Changing an antibody's interface with a Hymenobacter SUKH-3 domain protein

The binder, an antibody Fv, covers a surface of this SUKH-3 domain containing protein made mostly of beta strands and the loops beside them, with a little helix at the margin.

Target sequence: MIAFAEDVEQALQEAGWYQGRSTDISQYQEVIEREGLPWNRAVHGFLSEFGGLLLHFVRHDGSLTSAHFHALRALGSDDAFWVPEKYAPRLPQHQLCVVGQAYNNQLLLFMDETGAMYGGFEDFLYLIAATGAEAIQAICLDLKFKEL

Starting binder sequence: VH: QVQLPESGPRLVKPSETLSLTCSVSGELIKKGFYLYTWIRQHPGKGLEWIGNIHHKGITKYSPSLKTRLTISIDTSKNQFYLRLNSATAADTAVYYCARIGDIANDWDEDDPDRDVWGQGTTVTVSS VL: DIVMTQSPLSLPVTPGEPASISCRSSQSMKDPFSNTTLDWYLQKPGQSPQLLIYLISNRFSGVPDRFSGSGSGTYFTLKISRVEAEDVGVYYCMQMLNGLLTFGQGTKVEIK

A model of the two together, with the target as the first chain:
């Protein structure tokens, strides 16, 4: 796992993260599988460490925003079923599962079986990073994502 | 529990600086990601946003007031401030300080203090 | 400059009947990276404003379910399914866009 930038690590710690965090995610898995999204090992590992965290950060323009990894709240969004219906056909990996939301819940966050993190909003689709930890850093540092 | 009383002179002479203080109690300004905000309401009129400040000193100002406006914060006193230079009669209003709900935290339904307003203080600009 | 336009500005109502207030923004909220919200406030006579609805459609804690919000893009609506006497006051929509706040003009709701 990458070393987080100091500001990112502080945001994570303020949200309740610590090195080696492991939370009970069995309810996430049960509900998500019941709703028909493909739970995978990468999602399992990611949500075990970061599940339920709410991160606050400041963007380059000085505005405040957030990202969270409360997967059941993400699943309840209107856009969650765009993942299998609209986004999966545009990607080579098809075991895609929601893990959270960003930017005042506007960007849906989801992860494939390789651990890559994507962002979706209506027709827009982004590759955020190749791993969940790298995605957290890219989001908190307000980096530009690759539009797909 | 969180309270934001406004204080400052209630009468300001034209061309002088309107200065107000918001004292925050029940929380520490430096401990969160909140927008500490000034809003005013002219007699018989609607709400007008003045500006806001984040605890790291980042400010946003209303475009119509920006050239006359300074908002600042003192985390050691747990206060934030409004200065509006070159006051005119058009600045007569009730002034509110507020903690407007953190947009990043707005899905927390169990936070009863998410959106907190002061009681308001009337400032009259008159000779 | 963002302009928020409310309609109507005055809304006399009969208790038990529905009410609807609209708000139009000069700036669209459809951008995944714009940090934006559309909120509704009620200012009862002699009181500070209080939050009713945040992020278009979410009721704030303690707000009765007769209040609902909807909309997208530039057009938003607050509805009261059955108006009660305690609902009198001035209703404001407010848009936050990248840390800048803009209130609508307000809609005065009063009992006929």
């Amino acid at each position: 796992m990458i070393a987080f930038a100091e500001d990112v690590e502080q945001a994570l710690q303020e949200a309740g993260w610590y090195q080696g965090r492991s939370t009970d995610i069995s309810q996430y898995q049960e509900v998500i599988e019941r709703e028909g999204l493909p739970w995978n090992r990468a999602v399992h590992g990611f949500l075990s460490e970061f599940g339920g965290l709410l991160l606050h950060f400041v963007r380059h323009d000085g505005s405040l925003t957030s990202a969270h990894f409360h997967a059941l709240r993400a699943l309840g969004s209107d856009d969650a079923f765009w993942v299998p219906e609209k986004y999966a056909p545009r990607l080579p990996q098809h075991q895609l599962c929601v893990v959270g939301q960003a930017y005042n819940n506007q960007l849906l966050l989801f992860m494939d079986e390789t651990g890559a993190m994507y962002g979706g909003f209506e027709d827009f689709l982004y590759l955020i990073a190749a791993t969940g930890a790298e995605a957290i850093q890219a989001i908190c540092l307000d980096l530009k994502f690759k539009e797909l | 529990q969180v309270q934001l009383p406004e204080s400052g002179p209630r009468l300001v002479k034209p061309s002088e600086t309107l200065s107000l203080t918001c004292s925050v109690s029940g929380e520490l300004i430096k401990k969160g990601f909140y927008l500490y905000t000034w809003i005013r309401q002219h007699p018989g009129k609607g709400l007008e946003w003045i500006g806001n400040i984040h605890h790291k000193g980042i400010t946003k100002y209303s475009p119509s007031l920006k050239t006359r406006l300074t908002i600042s914060i003192d985390t050691s006193k747990n206060q934030f401030y409004l200065r509006l230079n070159s006051a005119t009669a058009a600045d007569t209003a009730v002034y509110y300080c507020a903690r407007i709900g953190d947009i990043a935290n707005d899905w927390d339904e169990d936070d009863p203090d998410r959106d907190v307003w002061g009681q308001g203080t009337t400032v009259t600009v008159s000779s | 400059d963002i302009v928020m336009t409310q309609s109507p500005l005055s809304l006399p109502v009969t208790p038990g009947e529905p009410a609807s207030i609209s708000c139009r923004s000069s700036q669209s909220m459809k951008d995944p990276f714009s940090n934006t919200t559309l909120d509704w406030y009620l200012q009862k006579p002699g009181q500070s404003p209080q939050l009713l609805i945040y992020l278009i459609s979410n009721r704030f804690s303690g707000v009765p379910d007769r209040f609902s919000g909807s909309g997208s893009g530039t057009y938003f609506t607050l509805k009261i399914s059955r108006v009660e006497a305690e609902d009198v006051g001035v209703y404001y929509c407010m848009q936050m866009l990248n840390g800048l706040l803009t209130f609508g003009q307000g809609t005065k709701v009063e009992i006929k």

HC and LC mark the binder's heavy and light chains, and each chain is numbered sequentially rather than by an antibody scheme. At the start, the HC loops lie over target H56, V58 and L64 and reach toward R73, while the first LC loop, CDR-L1, meets target Y103, N104, F121 and E122. Each trial is compared with the parent, the best design up to that point. All structures and outcomes here are computed predictions, and none has been tested at the bench.

Trial 1 makes LC D31→F, and under this mutation predicted binding is worse. The aspartate, in CDR-L1, only grazes target Q106, and the variant yields no reliable pose from which to read new contacts. With so little contact to lose, one possibility is that the bulky ring disturbs the loop itself.

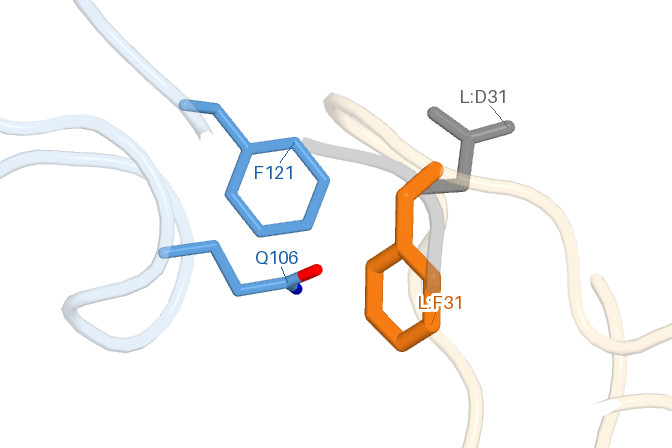
LC D31→F near target Q106 and F121, with the old side chain gray, the new one orange and target residues blue. Only one of the repeated predictions is pictured each time, with dashes for its possible hydrogen bonds; the discussion ignores those that don't recur across predictions.

Trial 2 introduces HC I103→Y, LC F33→E and LC N98→Y, and the computed affinity falls. In the parent, HC I103 rests on target N104, LC F33 lies against target Y103, Y126 and F145, and LC N98 skims target R59, D61 and S63. The variant cannot be placed with confidence, so neither the added rings nor the added charge can be singled out.

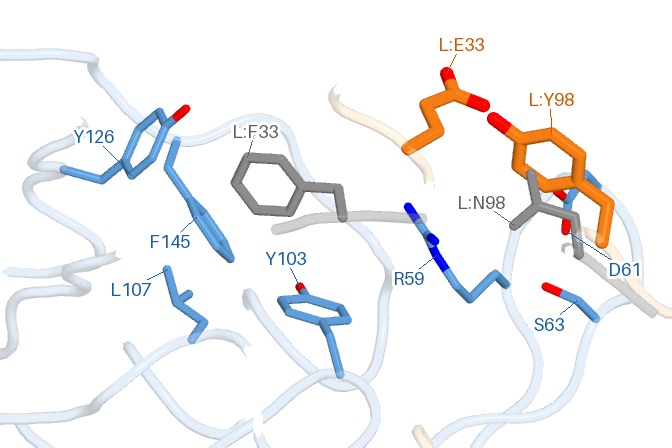
LC F33→E and LC N98→Y laid onto the parent's pose, with target residues including R59, D61, Y103 and Y126.

Trial 3 makes LC D31→W, which the model says weakens the interface. The aspartate's faint contact with target Q106 again gives way to an uncertain pose. Two aromatics have now fared alike, suggesting that this part of the loop does not accommodate a large ring.

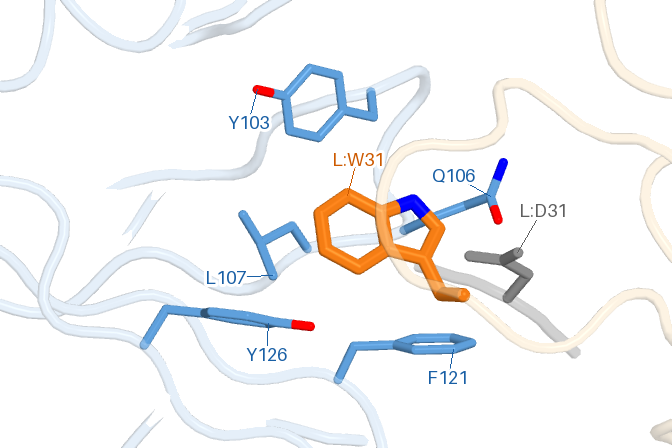
LC D31→W among target Y103, Q106, L107, F121 and Y126.

Trial 4 makes HC F33→T, and the variant's affinity is estimated to be close to the parent's. The phenylalanine, in CDR-H1, covers target H56, V58 and L64. Threonine gives up V58 but still reaches the other two, so the ring's extra reach appears to be worth little here.

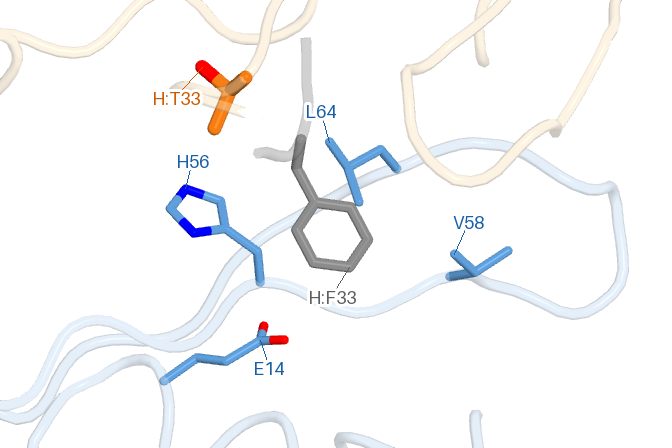
HC F33→T with target E14, H56, V58 and L64.

Trial 5 makes LC G99→D, and for this variant predicted affinity improves greatly. The glycine, in CDR-L3, hardly meets target S63. Aspartate sits against S63 and hydrogen bonds to the backbone of target L64. A carboxylate is a good acceptor for an exposed backbone NH, which plausibly explains the gain. Nearby, HC H54 trades its contact with L64 for a hydrogen bond to the target G62 backbone, and HC H55 moves onto L64. This variant becomes the parent.

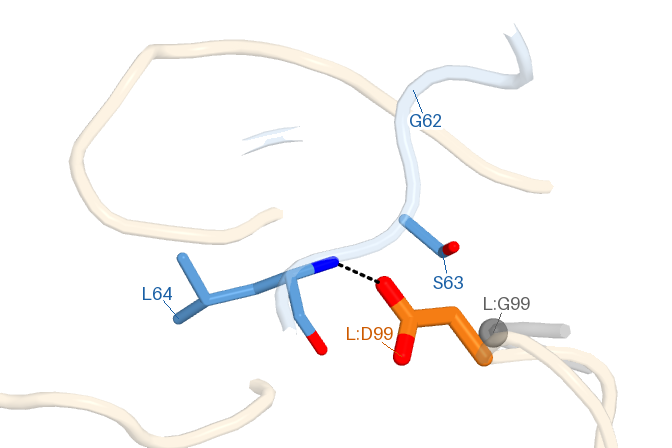
LC G99→D beside target G62, S63 and L64.

Trial 6 combines HC N105→D, LC M29→L and LC S34→A, and with all three the complex is expected to be about as stable as before. The new aspartate in CDR-H3 settles against target L54, which the asparagine only brushed. LC position 29 loses a faint contact with target Q106, and LC position 34 stays as loosely engaged as it was. These marginal changes are not carried forward.

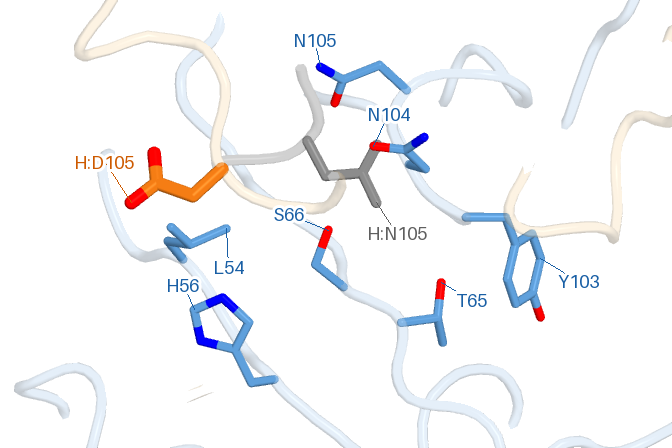
HC N105→D with target residues including L54, H56, S66 and N104.

Trial 7 takes HC N105→D alone, and under it modelled binding is essentially unaffected. The asparagine lightly touches target L54, S66, N104 and N105, and the aspartate keeps only a light touch on L54. The new charge finds no partner and displaces no firm contact, which fits the neutral result.

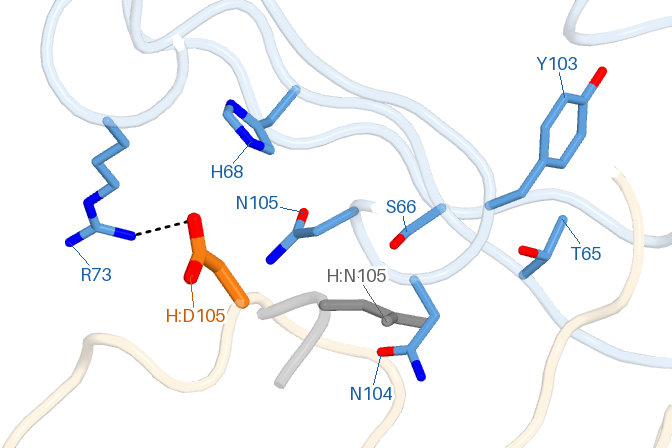
HC N105→D with target residues including S66, H68, R73 and N104.

Trial 8 introduces HC K30→I, HC F33→W and LC F33→D, and the predicted affinity rises. HC position 30 has no lasting contact with either side chain. Tryptophan keeps target H56 and L64 and adds F57, while HC L35 and HC H54 regain contact with L64. The LC aspartate gives up the phenylalanine's packing on target Y103, Y126 and F145, along with a backbone hydrogen bond to target R59.

That aromatic cluster is therefore dispensable, at least in this combination. The broader tryptophan ring is a tempting explanation for the gain, but no variant isolates it. All three mutations pass into the new parent.

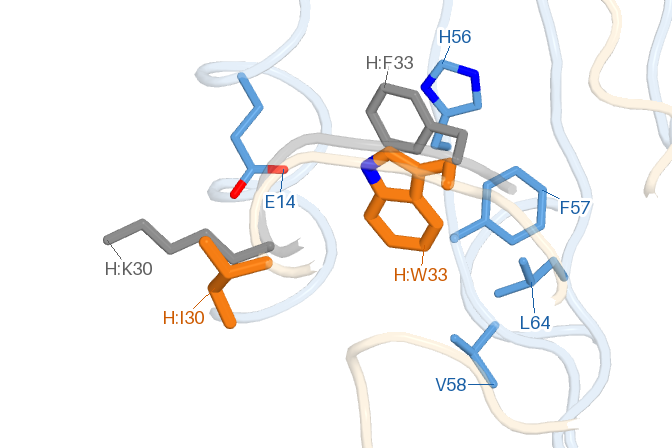
HC F33→W and HC K30→I with target E14, H56, F57, V58 and L64.

Trial 9 makes LC D31→G, and the model says the interface weakens. Both residues only graze target Q106 and F121, but their neighbors shift. LC S34 and LC N35 lose hydrogen bonds to Q106, and LC N35 loses another to the target Y103 backbone, despite some new contacts elsewhere. Since both adding bulk and removing the side chain are unfavorable, the aspartate may help hold CDR-L1 in shape.

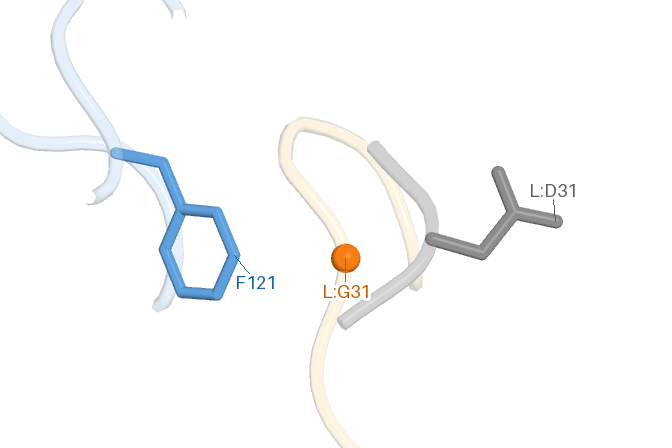
LC D31→G near target F121.

Trial 10 combines HC W33→M, LC K30→H and LC P32→M, and the estimated affinity is far lower than the parent's. The HC methionine keeps target H56 but loses F57 and L64, and HC L35 also leaves L64. The LC side looks richer, as histidine hydrogen bonds to target E122 and methionine spreads across target Y103, L107, F121, Y126 and F145, where proline met F121 and F124. Uncovering L64 or losing the proline's rigidity could outweigh those additions, though the causes cannot be separated.

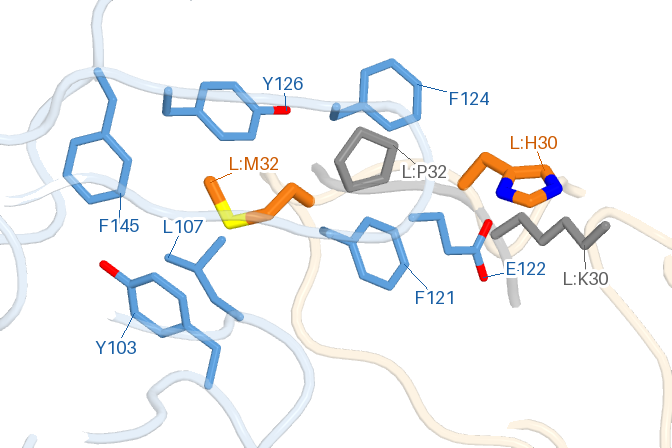
LC P32→M and LC K30→H with target residues including Y103, F121, E122 and Y126.

Trial 11 makes HC D102→V, and for this variant the computed affinity improves. The aspartate, in CDR-H3, scarcely reaches target N104. Valine leans on target L64 and makes a backbone hydrogen bond to N104, and neighboring HC I103 comes down onto target L64, T65 and S66. A nonpolar group probably suits the leucine better than a charge that is costly to bury. The gain comes despite the loss of a salt bridge from HC D106 to target R73 and of hydrogen bonds from LC N35. The valine joins the parent.

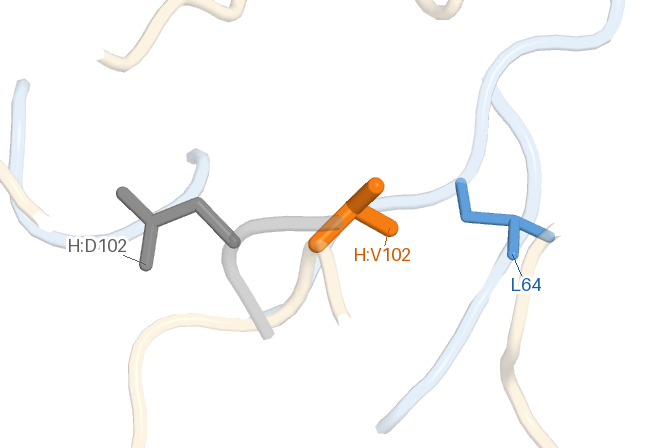
HC D102→V beside target L64.

Trial 12 combines LC D33→A, LC S34→R and LC D99→I, and with these the complex is expected to be much less stable. Alanine gains a backbone hydrogen bond to target R59, and arginine keeps serine's backbone bond to target Q106. Isoleucine touches target D61 instead of S63 and has no polar group to bond with the target L64 backbone. HC H54 also loses its bond to target G62. Given trial 5, removing LC D99 is the likeliest cause, although it is not tested alone.

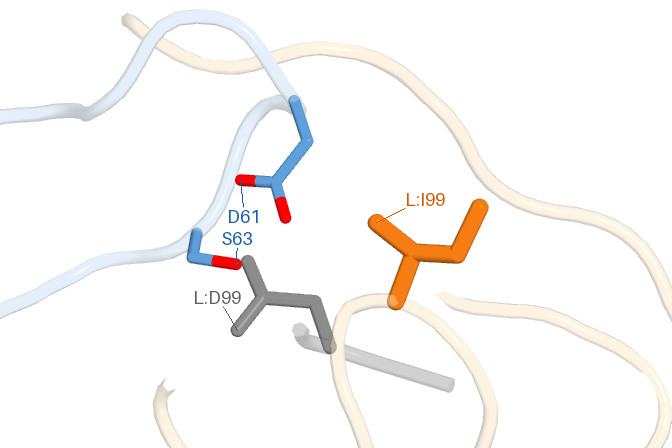
LC D99→I near target D61 and S63, with the parent binder laid onto the variant's pose.

Trial 13 makes HC L35→M, and under this mutation predicted binding is far worse. Both side chains rest on target L64 from CDR-H1, so the contacts do not explain the drop. Perhaps branched leucine fills the space more snugly than flexible methionine. A swap that looks conservative can still be expensive.

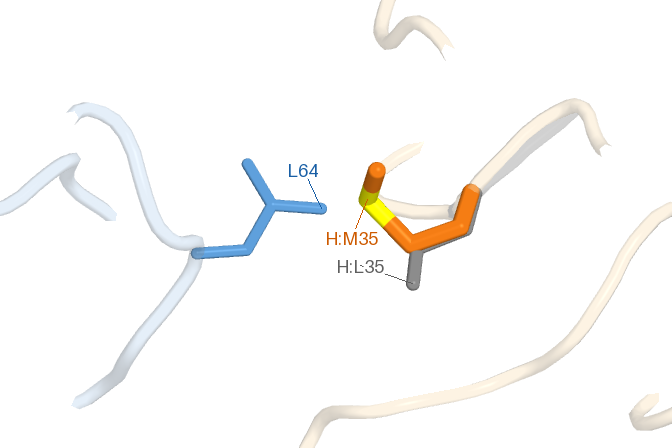
HC L35→M beside target L64.

Trial 14 introduces LC T37→F, and the modelled affinity holds about steady. The threonine, in CDR-L1, has no stable contact with the target. Phenylalanine reaches target N104, while HC L35 slips off target L64. The two changes may offset each other, and the parent is kept.

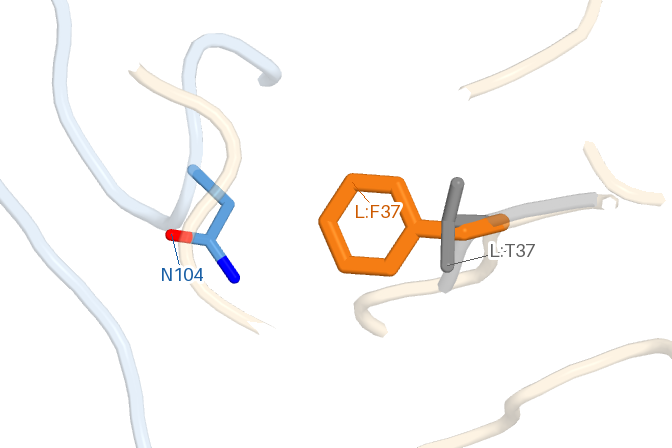
LC T37→F beside target N104.

Trial 15 makes LC D31→N, which the model says leaves the interface about as strong as it was. Asparagine skims target Q106 and F121 just as aspartate does. Set beside the phenylalanine, tryptophan and glycine variants, this suggests that the position needs a small polar side chain, with the charge itself optional.

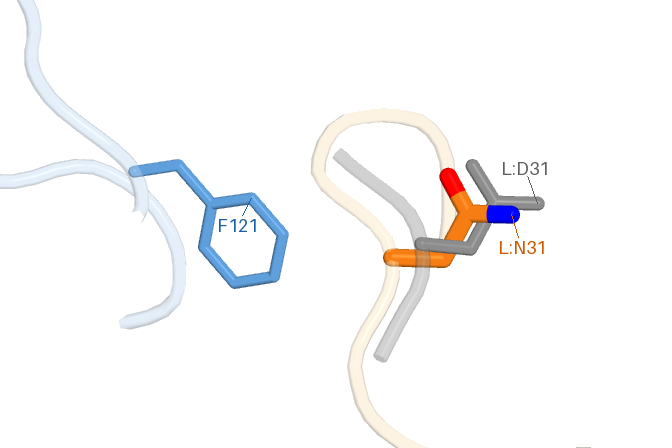
LC D31→N near target F121.

Trial 16 combines HC L35→R, HC V102→T and LC D31→L, and the estimated affinity is far below the parent's. Arginine stays on target L64 and bonds to the target G62 backbone, while HC H54 loses its own bond there. Threonine, though shaped like valine, loses both the L64 contact and the backbone bond to target N104. The LC leucine gains a backbone bond to target Q106. More polarity around L64 is a plausible cause, but the loss of the polar side chain at LC position 31 could also contribute.

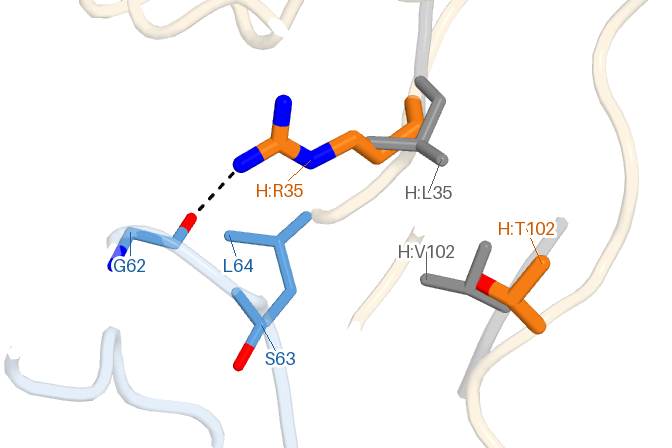
HC V102→T and HC L35→R with target G62, S63 and L64.

Trial 17 combines HC W33→F, HC V102→A and LC S34→A, and for this variant predicted affinity declines sharply. Tryptophan in the parent spans target H56, F57, V58 and L64, whereas phenylalanine retains only H56. The HC alanine keeps valine's contacts with target L64 and N104, and the LC alanine keeps the backbone bond to target Q106. Thinner coverage of the patch around L64 may be responsible, with no single mutation shown to be the cause.

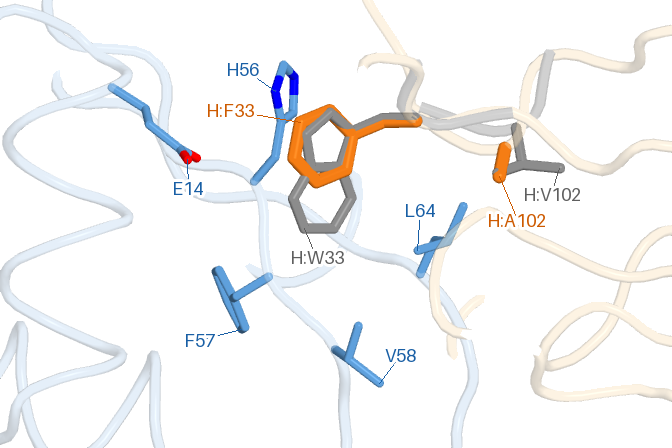
HC W33→F and HC V102→A with target E14, H56, F57, V58 and L64.

The best design overall is the one from trial 11, carrying HC K30→I, HC F33→W, HC D102→V, LC F33→D and LC G99→D. It is predicted to bind far better than the starting design, and its interface is modelled with confidence.

Final binder sequence: VH: QVQLPESGPRLVKPSETLSLTCSVSGELIIKGWYLYTWIRQHPGKGLEWIGNIHHKGITKYSPSLKTRLTISIDTSKNQFYLRLNSATAADTAVYYCARIGVIANDWDEDDPDRDVWGQGTTVTVSS VL: DIVMTQSPLSLPVTPGEPASISCRSSQSMKDPDSNTTLDWYLQKPGQSPQLLIYLISNRFSGVPDRFSGSGSGTYFTLKISRVEAEDVGVYYCMQMLNDLLTFGQGTKVEIK

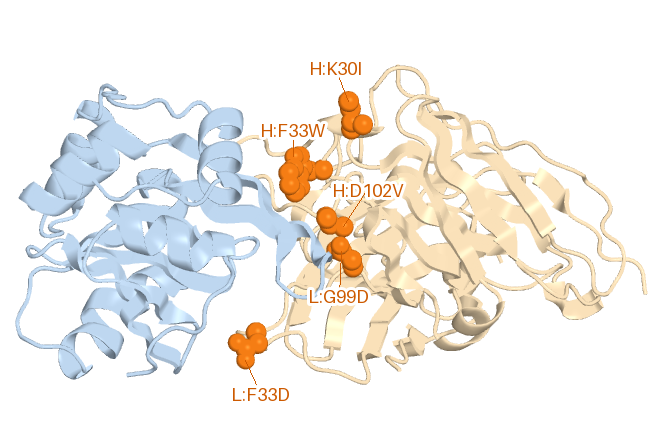
The whole final complex, with the target pale blue, the binder pale orange and the side chains that differ from the start as orange spheres.

The predictions favor a binder built around target L64, with nonpolar packing on its side chain and hydrogen bonds to the backbone there and nearby. The clearest evidence comes from single mutations and supports aspartate at LC 99, valine at HC 102 and leucine at HC 35. Tryptophan at HC 33, covering target H56 through V58 as well as L64, is supported only in combinations. HC H54 and HC K60 bond to the backbones of target G62 and D61, HC I103 lies across L64 to S66, and HC W107 covers target L54, H68, H70 and R73, though none of these is tested alone.

In CDR-L1, the predictions favor a small polar residue at LC 31, in a loop where LC K30 pairs with target E122 and LC P32 rests on target F121 and F124. They argue against aromatics or glycine at LC 31 and methionine at HC 35, and more tentatively against polar side chains at HC 35 and HC 102 or a nonpolar one at LC 99. Added contacts on the aromatic patch around target Y126 bring no evident benefit, and the designs that fare best keep L64 well covered.